# Shaping a nanobody against ribosomal protein L7AE

A glutamate in a loop is the only acidic residue at this site on the large-subunit ribosomal protein L7AE from Eubacteriaceae. Nearby lie a valine-rich strand and parts of several helices.

Target sequence: MLDELKAGIVVVGTRQTVKTVKANEARLVYLAKDADGHITDEVESACKNNNVEIIYVDSMEDLGQACGIERKTAAAALLKE

Starting nanobody: QVQLVESGGGVVQAGGSLRLSCAASGSIYNIDRMAWYRQAPGNVRRLVAAISTGDGATNYEDSVRGRFTISRDNAENTVSLQMNSLKPEDTAIYYCNVRQSFNGGYIIKMSWGQGTQVTVSS

Predicted complex (target, then binder):
């Protein structure tokens, strides 16, 4: 998980993640397991429709820390090179 | 691409001190945070300390608060970690990290050093 975030450019936040997926610019998506169902449904639908793999992270706190952010984060996208 | 050059690791007795240093060069635009992470054998890489390049705010892992001090030299894009009262549990590979932030903080790139070993003997 952290190793893959290490090598690339990350877009942070649910809205920005979905936008990135729909633009075919996301290589991977990270989704927190404790995010609200509305958020998880939206992110999962976008990823399925665009054939983007989801890596699940235990909590929004863990995902925020992995992205280097001081706040809870529900979703993030690793950009294509 | 950001290049990170780390120094200051080594072997020290418990209760001793070490100072880690890391200089950032290359494509250093929009660095908004500098940090140290560590990875002990069999564990994941975890944040030790971070410092904001804007307001200088710091954040520490609970186990090091009061013993470690992160600092930054703005002019040289250098971050340092003063490690006092070292314990065997602090033994790990320490990695320098910089965060570049774009688009109002929604786009993030992290860069890492090669790591420097710190070994604390009892």
């Amino acid at each position: 998980m952290l190793d893959e975030l290490k090598a690339g450019i990350v877009v942070v936040g649910t809205r920005q993640t979905v936008k990135t997926v729909k633009a075919n610019e996301a290589r991977l998506v990270y989704l927190a397991k404790d995010a609200d169902g509305h958020i998880t449904d939206e992110v999962e639908s976008a990823c399925k429709n665009n054939n983007v793999e989801i890596i699940y992270v235990d909590s929004m706190e863990d995902l925020g820390q992995a992205c280097g952010i001081e706040r809870k984060t529900a979703a993030a996208a690793l950009l294509k090179e | 691409q950001v290049q990170l050059v780390e120094s200051g690791g080594g072997v020290v007795q418990a209760g001793g001190s070490l100072r880690l240093s890391c200089a950032a060069s290359g494509s250093i635009y929009n660095i908004d945070r500098m940090a140290w992470y560590r990875q002990a054998p069999g564990n994941v890489r975890r944040l030790v300390a971070a410092i904001s390049t804007g307001d200088g705010a710091t954040n520490y892992e609970d186990s090091v608060r009061g013993r470690f001090t992160i600092s930054r030299d703005n002019a040289e894009n250098t971050v340092s970690l003063q490690m006092n009262s070292l314990k065997p549990e602090d033994t790990a590979i320490y990695y320098c990290n910089v965060r570049q932030s774009f688009n109002g903080g929604y786009i993030i790139k992290m860069s890492w050093g090669q790591g420097t070993q710190v070994t604390v003997s009892s």

All structures and binding outcomes here are computer predictions, not measurements. Numbering is sequential along each chain and follows no antibody scheme.

At the start, the nanobody's third binding loop, CDR3, makes most of the contacts. Its Y106 and I108 form backbone hydrogen bonds with target V12 and V10, and its R99 reaches target G68 and E70. Each step makes replacements in the working design, the best nanobody so far.

## S52->H and M110->W

If S52->H in CDR2 and M110->W in CDR3 were the only changes, would binding stay the same? No, it is predicted to decrease. S52 has no steady contact, and M110 only brushes target K6, G8, C67 and G68. The variant cannot be placed reliably, so neither replacement can be singled out.

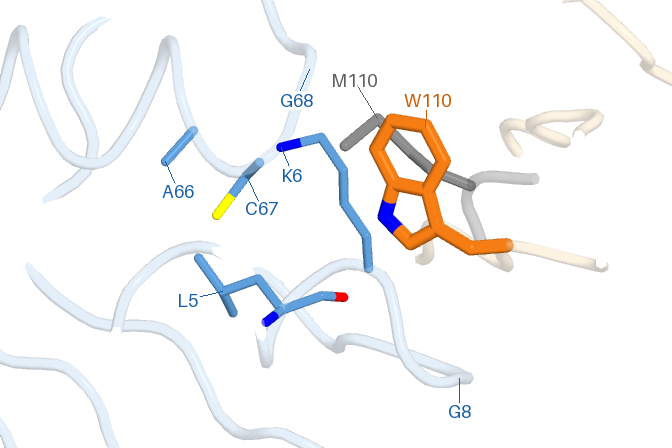
M110->W near target K6, C67 and G68, with the old side chain gray, the new one orange and target residues blue. Throughout, dashed lines are the polar contacts of just the one model drawn; a bond that most other predictions lack is treated as absent in the text.

## I108->F

Should we worry that I108->F in CDR3 harms binding? Yes, binding is predicted to worsen. I108 pairs with the backbone of target V10 and rests against target I69. The larger ring may be hard to accommodate in this version of the nanobody, but there is no dependable structure to confirm that.

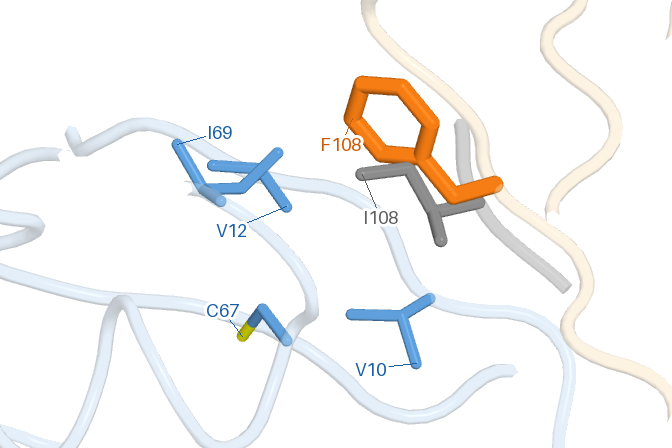
I108->F beside target V10, V12 and I69.

## R99->H

What is the verdict on R99->H in CDR3? Unfavorable, with weaker predicted binding. R99 hydrogen-bonds to the backbone of target G68 and forms a salt bridge with target E70. Histidine, shorter and mostly uncharged, probably cannot keep that bridge, though its placement is uncertain.

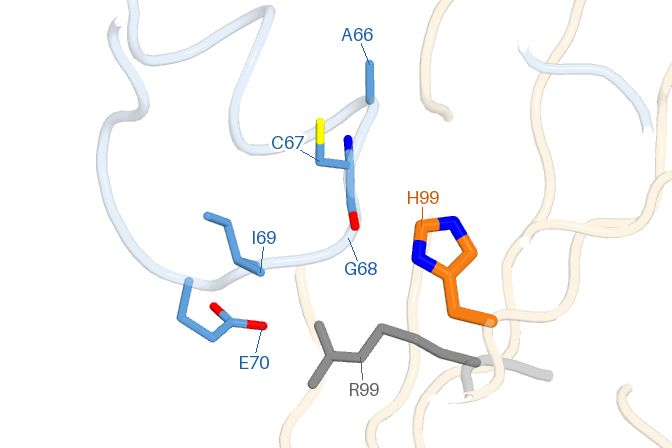
R99->H beside target G68, I69 and E70.

## Y106->W and K109->R

Do Y106->W and K109->R in CDR3 compromise binding? Yes, the prediction is weaker. Y106 lies against target Q16, and K109 against target I9. Both replacements add bulk, but without a reliable complex the cause stays open.

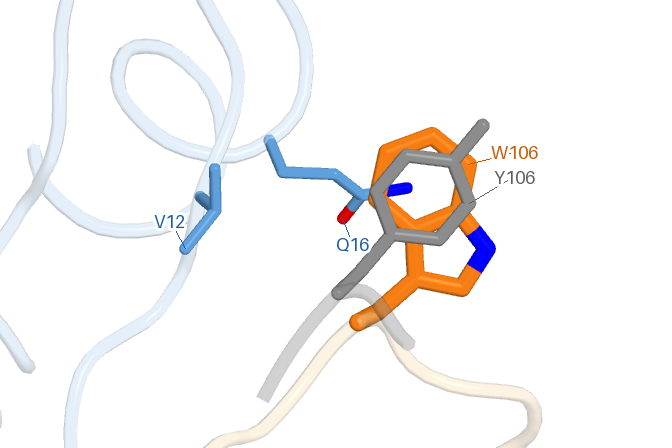
Y106->W beside target V12 and Q16.

## R99->T

Does R99->T make a stronger binder or a weaker one? A far stronger one in the prediction, and it becomes the working design.

Threonine keeps the hydrogen bond and packing with target G68 but gives up the salt bridge. The nanobody's R33, in CDR1, now bridges to target E70 and bonds to the backbone of target G68. The backbone of nanobody G105 gains a bond to target R71, while K109 stops packing against target I9. A compact residue at 99 plausibly lets a better-placed arginine reach the loop.

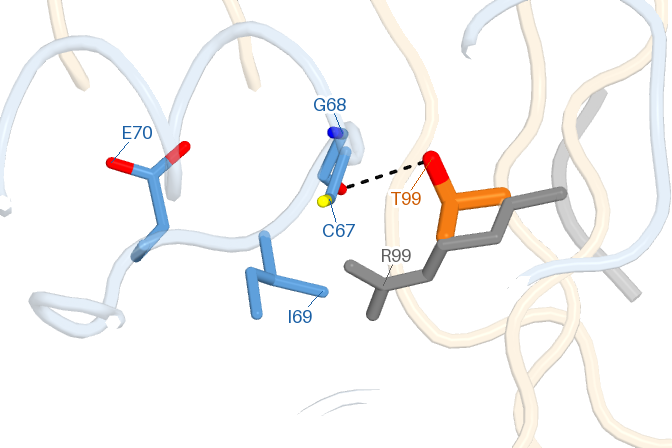
R99->T beside target G68, I69 and E70.

## A50->V and I108->R

Would A50->V in CDR2 with I108->R leave binding unchanged? No, computed binding falls sharply. Position 50 grazes target E70 either way. R108 keeps isoleucine's contacts and adds hydrogen bonds to the backbone of target C67 and G68, and K109 regains target I9.

However, T99 loses its bond to target G68, G105 its bond to target R71, and M110 its packing against target C67. The new bonds appear to come at the expense of a better arrangement.

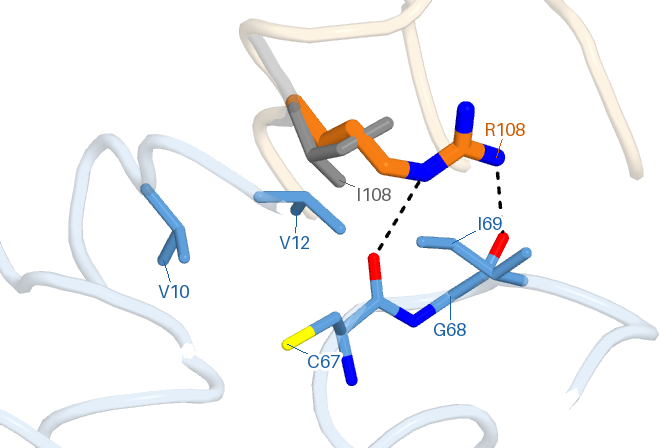
I108->R among target V10, V12, C67, G68 and I69.

## R33->S

Is R33->S cause for concern? Yes, binding is expected to be much worse. Serine only skims target G68, losing arginine's hydrogen bond there and its salt bridge to target E70. T99 also lets go of target G68, and K109 trades a bond to target A7 for packing against target I9. R33 seems to steady the interface beyond its own contacts.

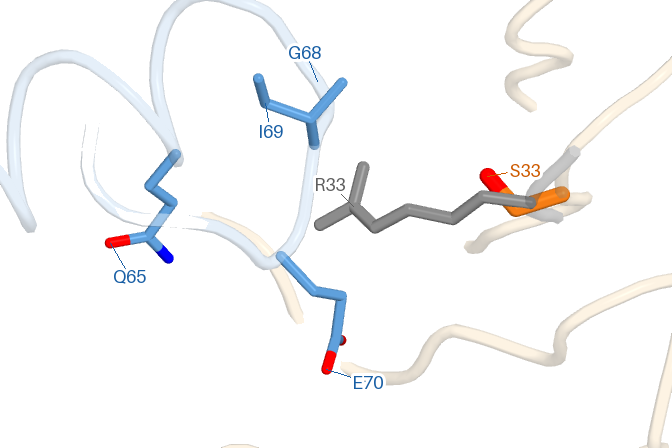
R33->S near target Q65, G68 and E70.

## R33->Y

Is the verdict on R33->Y stronger binding or weaker? Far weaker, by prediction. No trustworthy arrangement emerges, but tyrosine lacks the positive charge that pairs with target E70, and bulk is apparently no substitute.

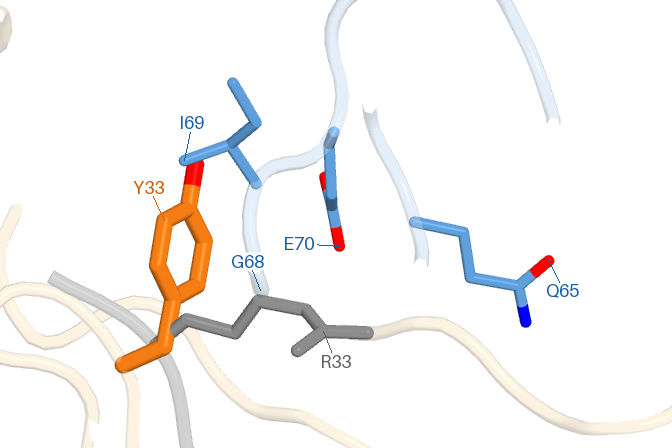
R33->Y near target Q65, G68 and E70.

## T99->S and I108->L

Do T99->S and I108->L set the working design back? Yes, modelled binding drops steeply. T99 touches target G68, and I108 lies against target V12 and I69. Both branch close to the backbone, unlike their replacements. That shape may matter, but the variant has no reliable structure and the two effects cannot be separated.

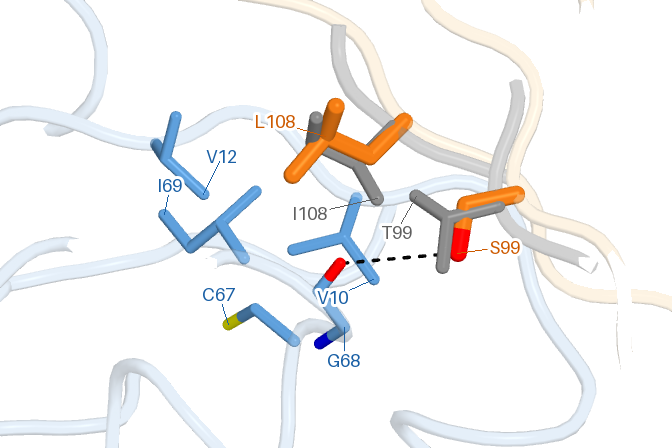
I108->L and T99->S beside target V10, V12, G68 and I69.

## D32->N and I108->F

Which way does binding move with D32->N in CDR1 and I108->F? It is predicted to strengthen, and both replacements are carried forward. N32 lightly touches target I69, where D32 had no steady contact. F108 keeps the backbone bond to target V10 and the packing against target V12 and I69, while its neighbor I107 gains contact with target V11.

Phenylalanine fared worse in the starting design, so its value seems to depend on its surroundings, which now include T99 and N32.

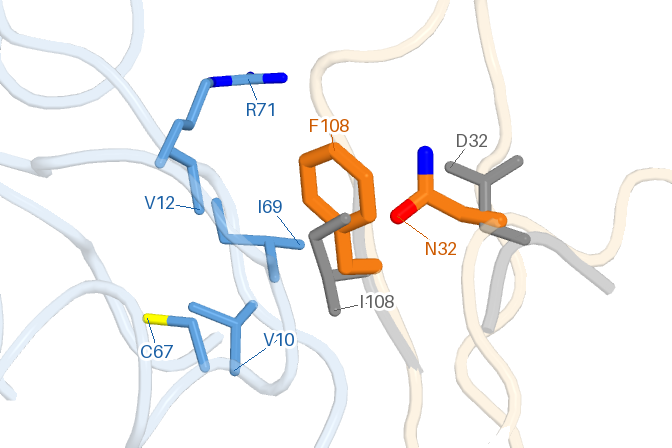
I108->F and D32->N with target V10, V12, I69 and R71.

## A50->F and Y106->A

With only A50->F and Y106->A changed, would binding hold steady? No, a large decrease is predicted. F50 presses against target E70, and A106 keeps the backbone bond to target V12 and contact with target Q16. Hydrogen bonds from nanobody R33 to target Q65 and from nanobody N59 to target E70 disappear. Crowding of the glutamate, loss of the tyrosine ring, or both could be responsible.

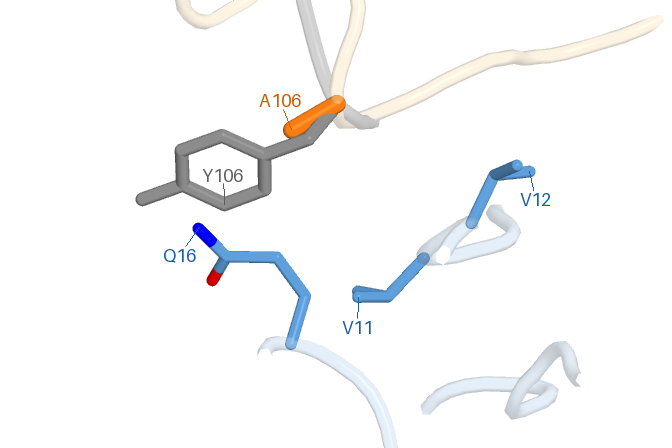
Y106->A beside target V11, V12 and Q16.

## T99->R

Should we be uneasy about T99->R? Yes, predicted binding is much worse. Threonine fits against target G68 and bonds to its backbone, whereas the arginine variant has no clear placement. This supports the idea that a long side chain here competes with R33 for the target loop.

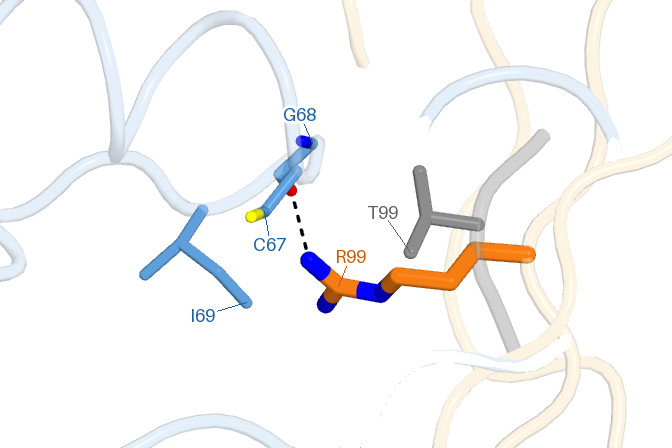
T99->R beside target C67, G68 and I69.

## T99->R and F108->I

How do T99->R and F108->I fare together? Unfavorably, with far weaker computed binding. The replaced residues contact target G68 and target V10, V12 and I69, respectively, and the new contacts are uncertain. T99->R alone is already costly, and isoleucine does not rescue it.

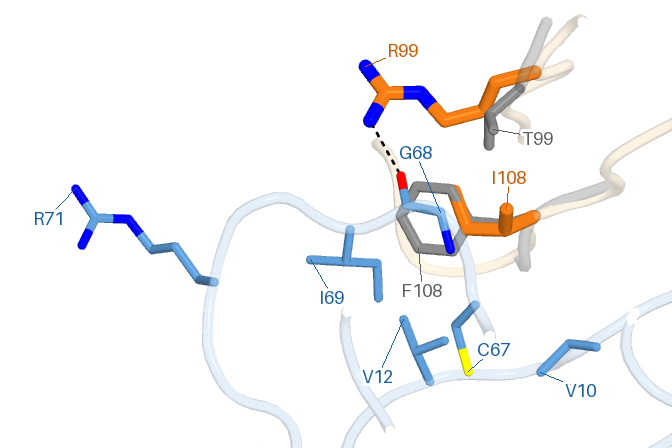
F108->I and T99->R beside target V10, V12, G68 and I69.

## N32->Y and S52->H

Do N32->Y and S52->H compromise binding? Yes, severely, according to the prediction. Glancing contacts become close ones, with Y32 against target I69 and H52 against target E70, but R33 loses its bond to target Q65. Larger neighbors may push the arginine out of its preferred position.

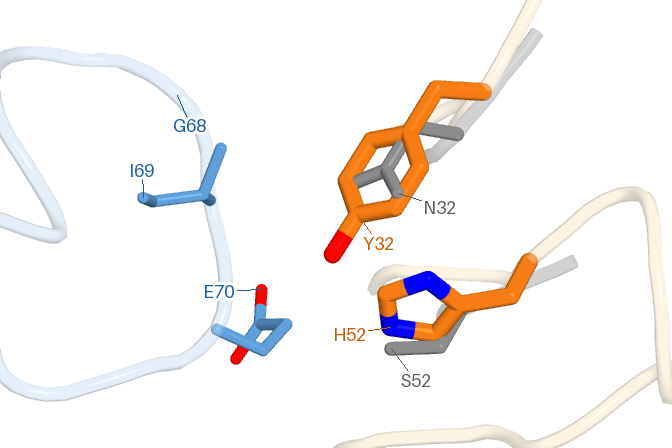
N32->Y and S52->H beside target G68, I69 and E70.

## S52->T and M110->Q

Is the variant with S52->T and M110->Q stronger or weaker than the working design? It is predicted to bind more strongly, and both replacements are kept. T52 only grazes target E70, as serine did. Q110 retains methionine's packing against target K6, C67 and G68 and adds hydrogen bonds to the backbone of target A66 and C67. Its amide is the likelier source of the gain, though neither replacement is tested alone.

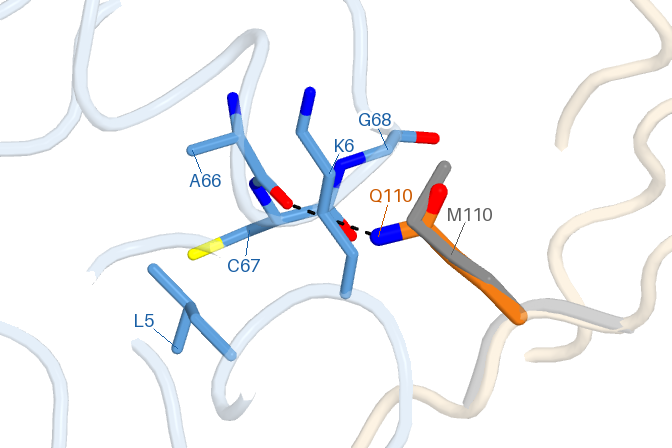
M110->Q among target K6, A66, C67 and G68.

## R33->N

If R33->N were the sole difference, would binding be the same? No, it is expected to fall greatly. R33 bonds to target Q65 and G68, lies along the loop and pairs with the charge of target E70. Asparagine merely brushes target G68 and E70, presumably lacking both reach and charge.

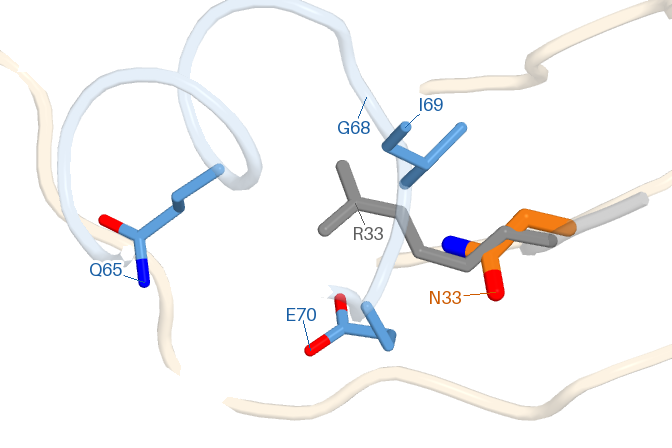
R33->N near target Q65, G68 and E70.

## F108->I

Need we worry about F108->I alone? Yes, binding is predicted to worsen. Isoleucine keeps the same target partners, but I107 loses target V11 and R33 loses its bond to target Q65. This step isolates a benefit of phenylalanine in the working design, perhaps from seating other residues better.

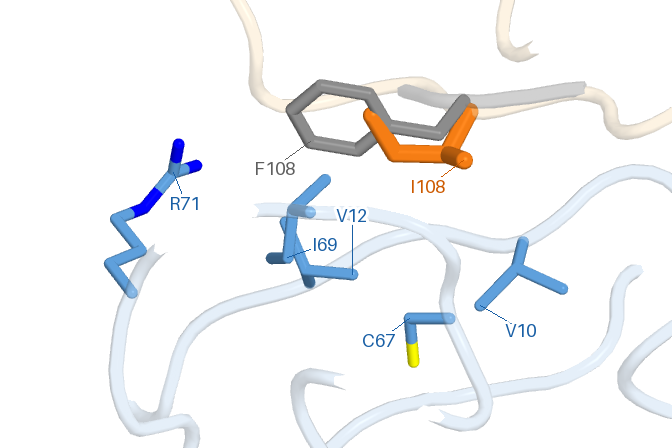
F108->I beside target V10, V12 and I69.

## F108->R

Which way does the verdict go on F108->R? Against it, with much weaker predicted binding. Phenylalanine lies against the nonpolar target V12 and I69, which probably suit a charged group poorly. The variant's own contacts cannot be established.

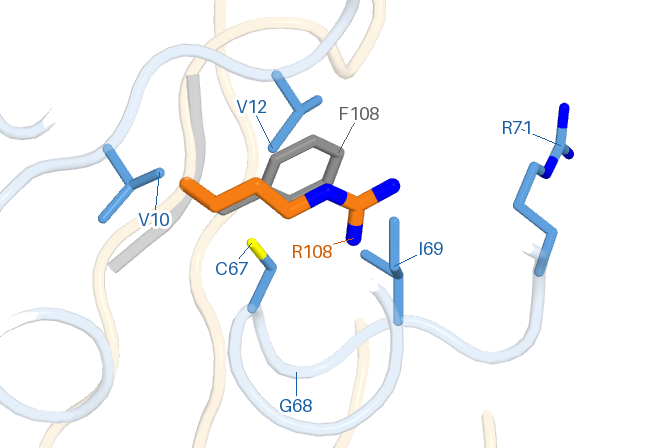
F108->R beside target V10, V12 and I69.

## R33->G and Y106->W

Do R33->G and Y106->W undermine binding? Yes, the computed loss is large. W106 keeps tyrosine's contacts with target V12 and Q16, but G33 has no lasting contact. T52 now packs against target E70, and N59 loses its bond to that residue. Given the other replacements at 33, losing arginine is the likely main cause, although tryptophan may contribute.

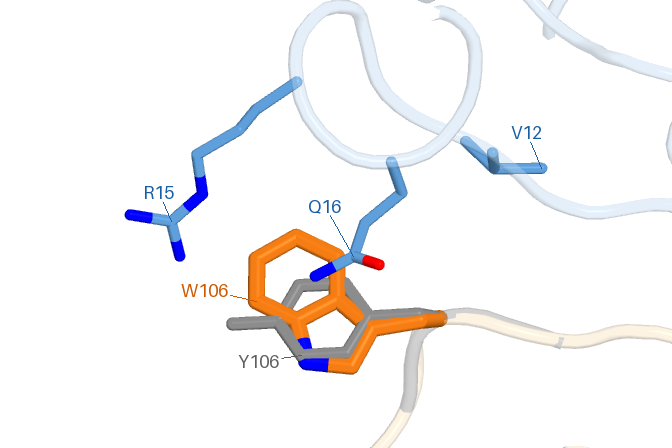
Y106->W beside target V12, R15 and Q16.

## The design with D32->N, S52->T, R99->T, I108->F and M110->Q

The best design overall carries these five replacements. It is predicted to bind far better than the start, and its interface is modelled with confidence.

Final sequence: QVQLVESGGGVVQAGGSLRLSCAASGSIYNINRMAWYRQAPGNVRRLVAAITTGDGATNYEDSVRGRFTISRDNAENTVSLQMNSLKPEDTAIYYCNVTQSFNGGYIFKQSWGQGTQVTVSS

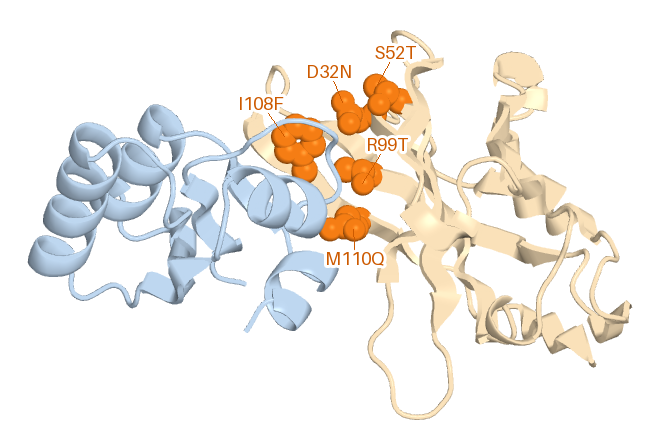
The final complex, with the target pale blue, the nanobody pale orange and side chains that differ from the start as orange spheres.

## What this target wants from a binder

At the target's G68 to E70 loop, the predictions favor a long, positive arginine at nanobody position 33 and a compact, hydrogen-bonding threonine at 99. Nanobody N59 adds a bond to target E70.

Along the target strand, they favor backbone pairing through nanobody positions 106 and 108. Tyrosine remains at 106, though it is never varied alone. Position 108 suits a nonpolar side chain, with phenylalanine preferred once T99 and N32 are present. Glutamine at 110 appears useful for reaching the backbone of target A66 and C67, while framework W112 holds target K6.

The predictions argue against replacing R33, against arginine or histidine at 99, and against arginine at 108. Bulky residues at 50 and 52 also look unhelpful, though that evidence comes only from paired replacements. An added contact is favored mainly when the existing hydrogen bonds around the target loop survive.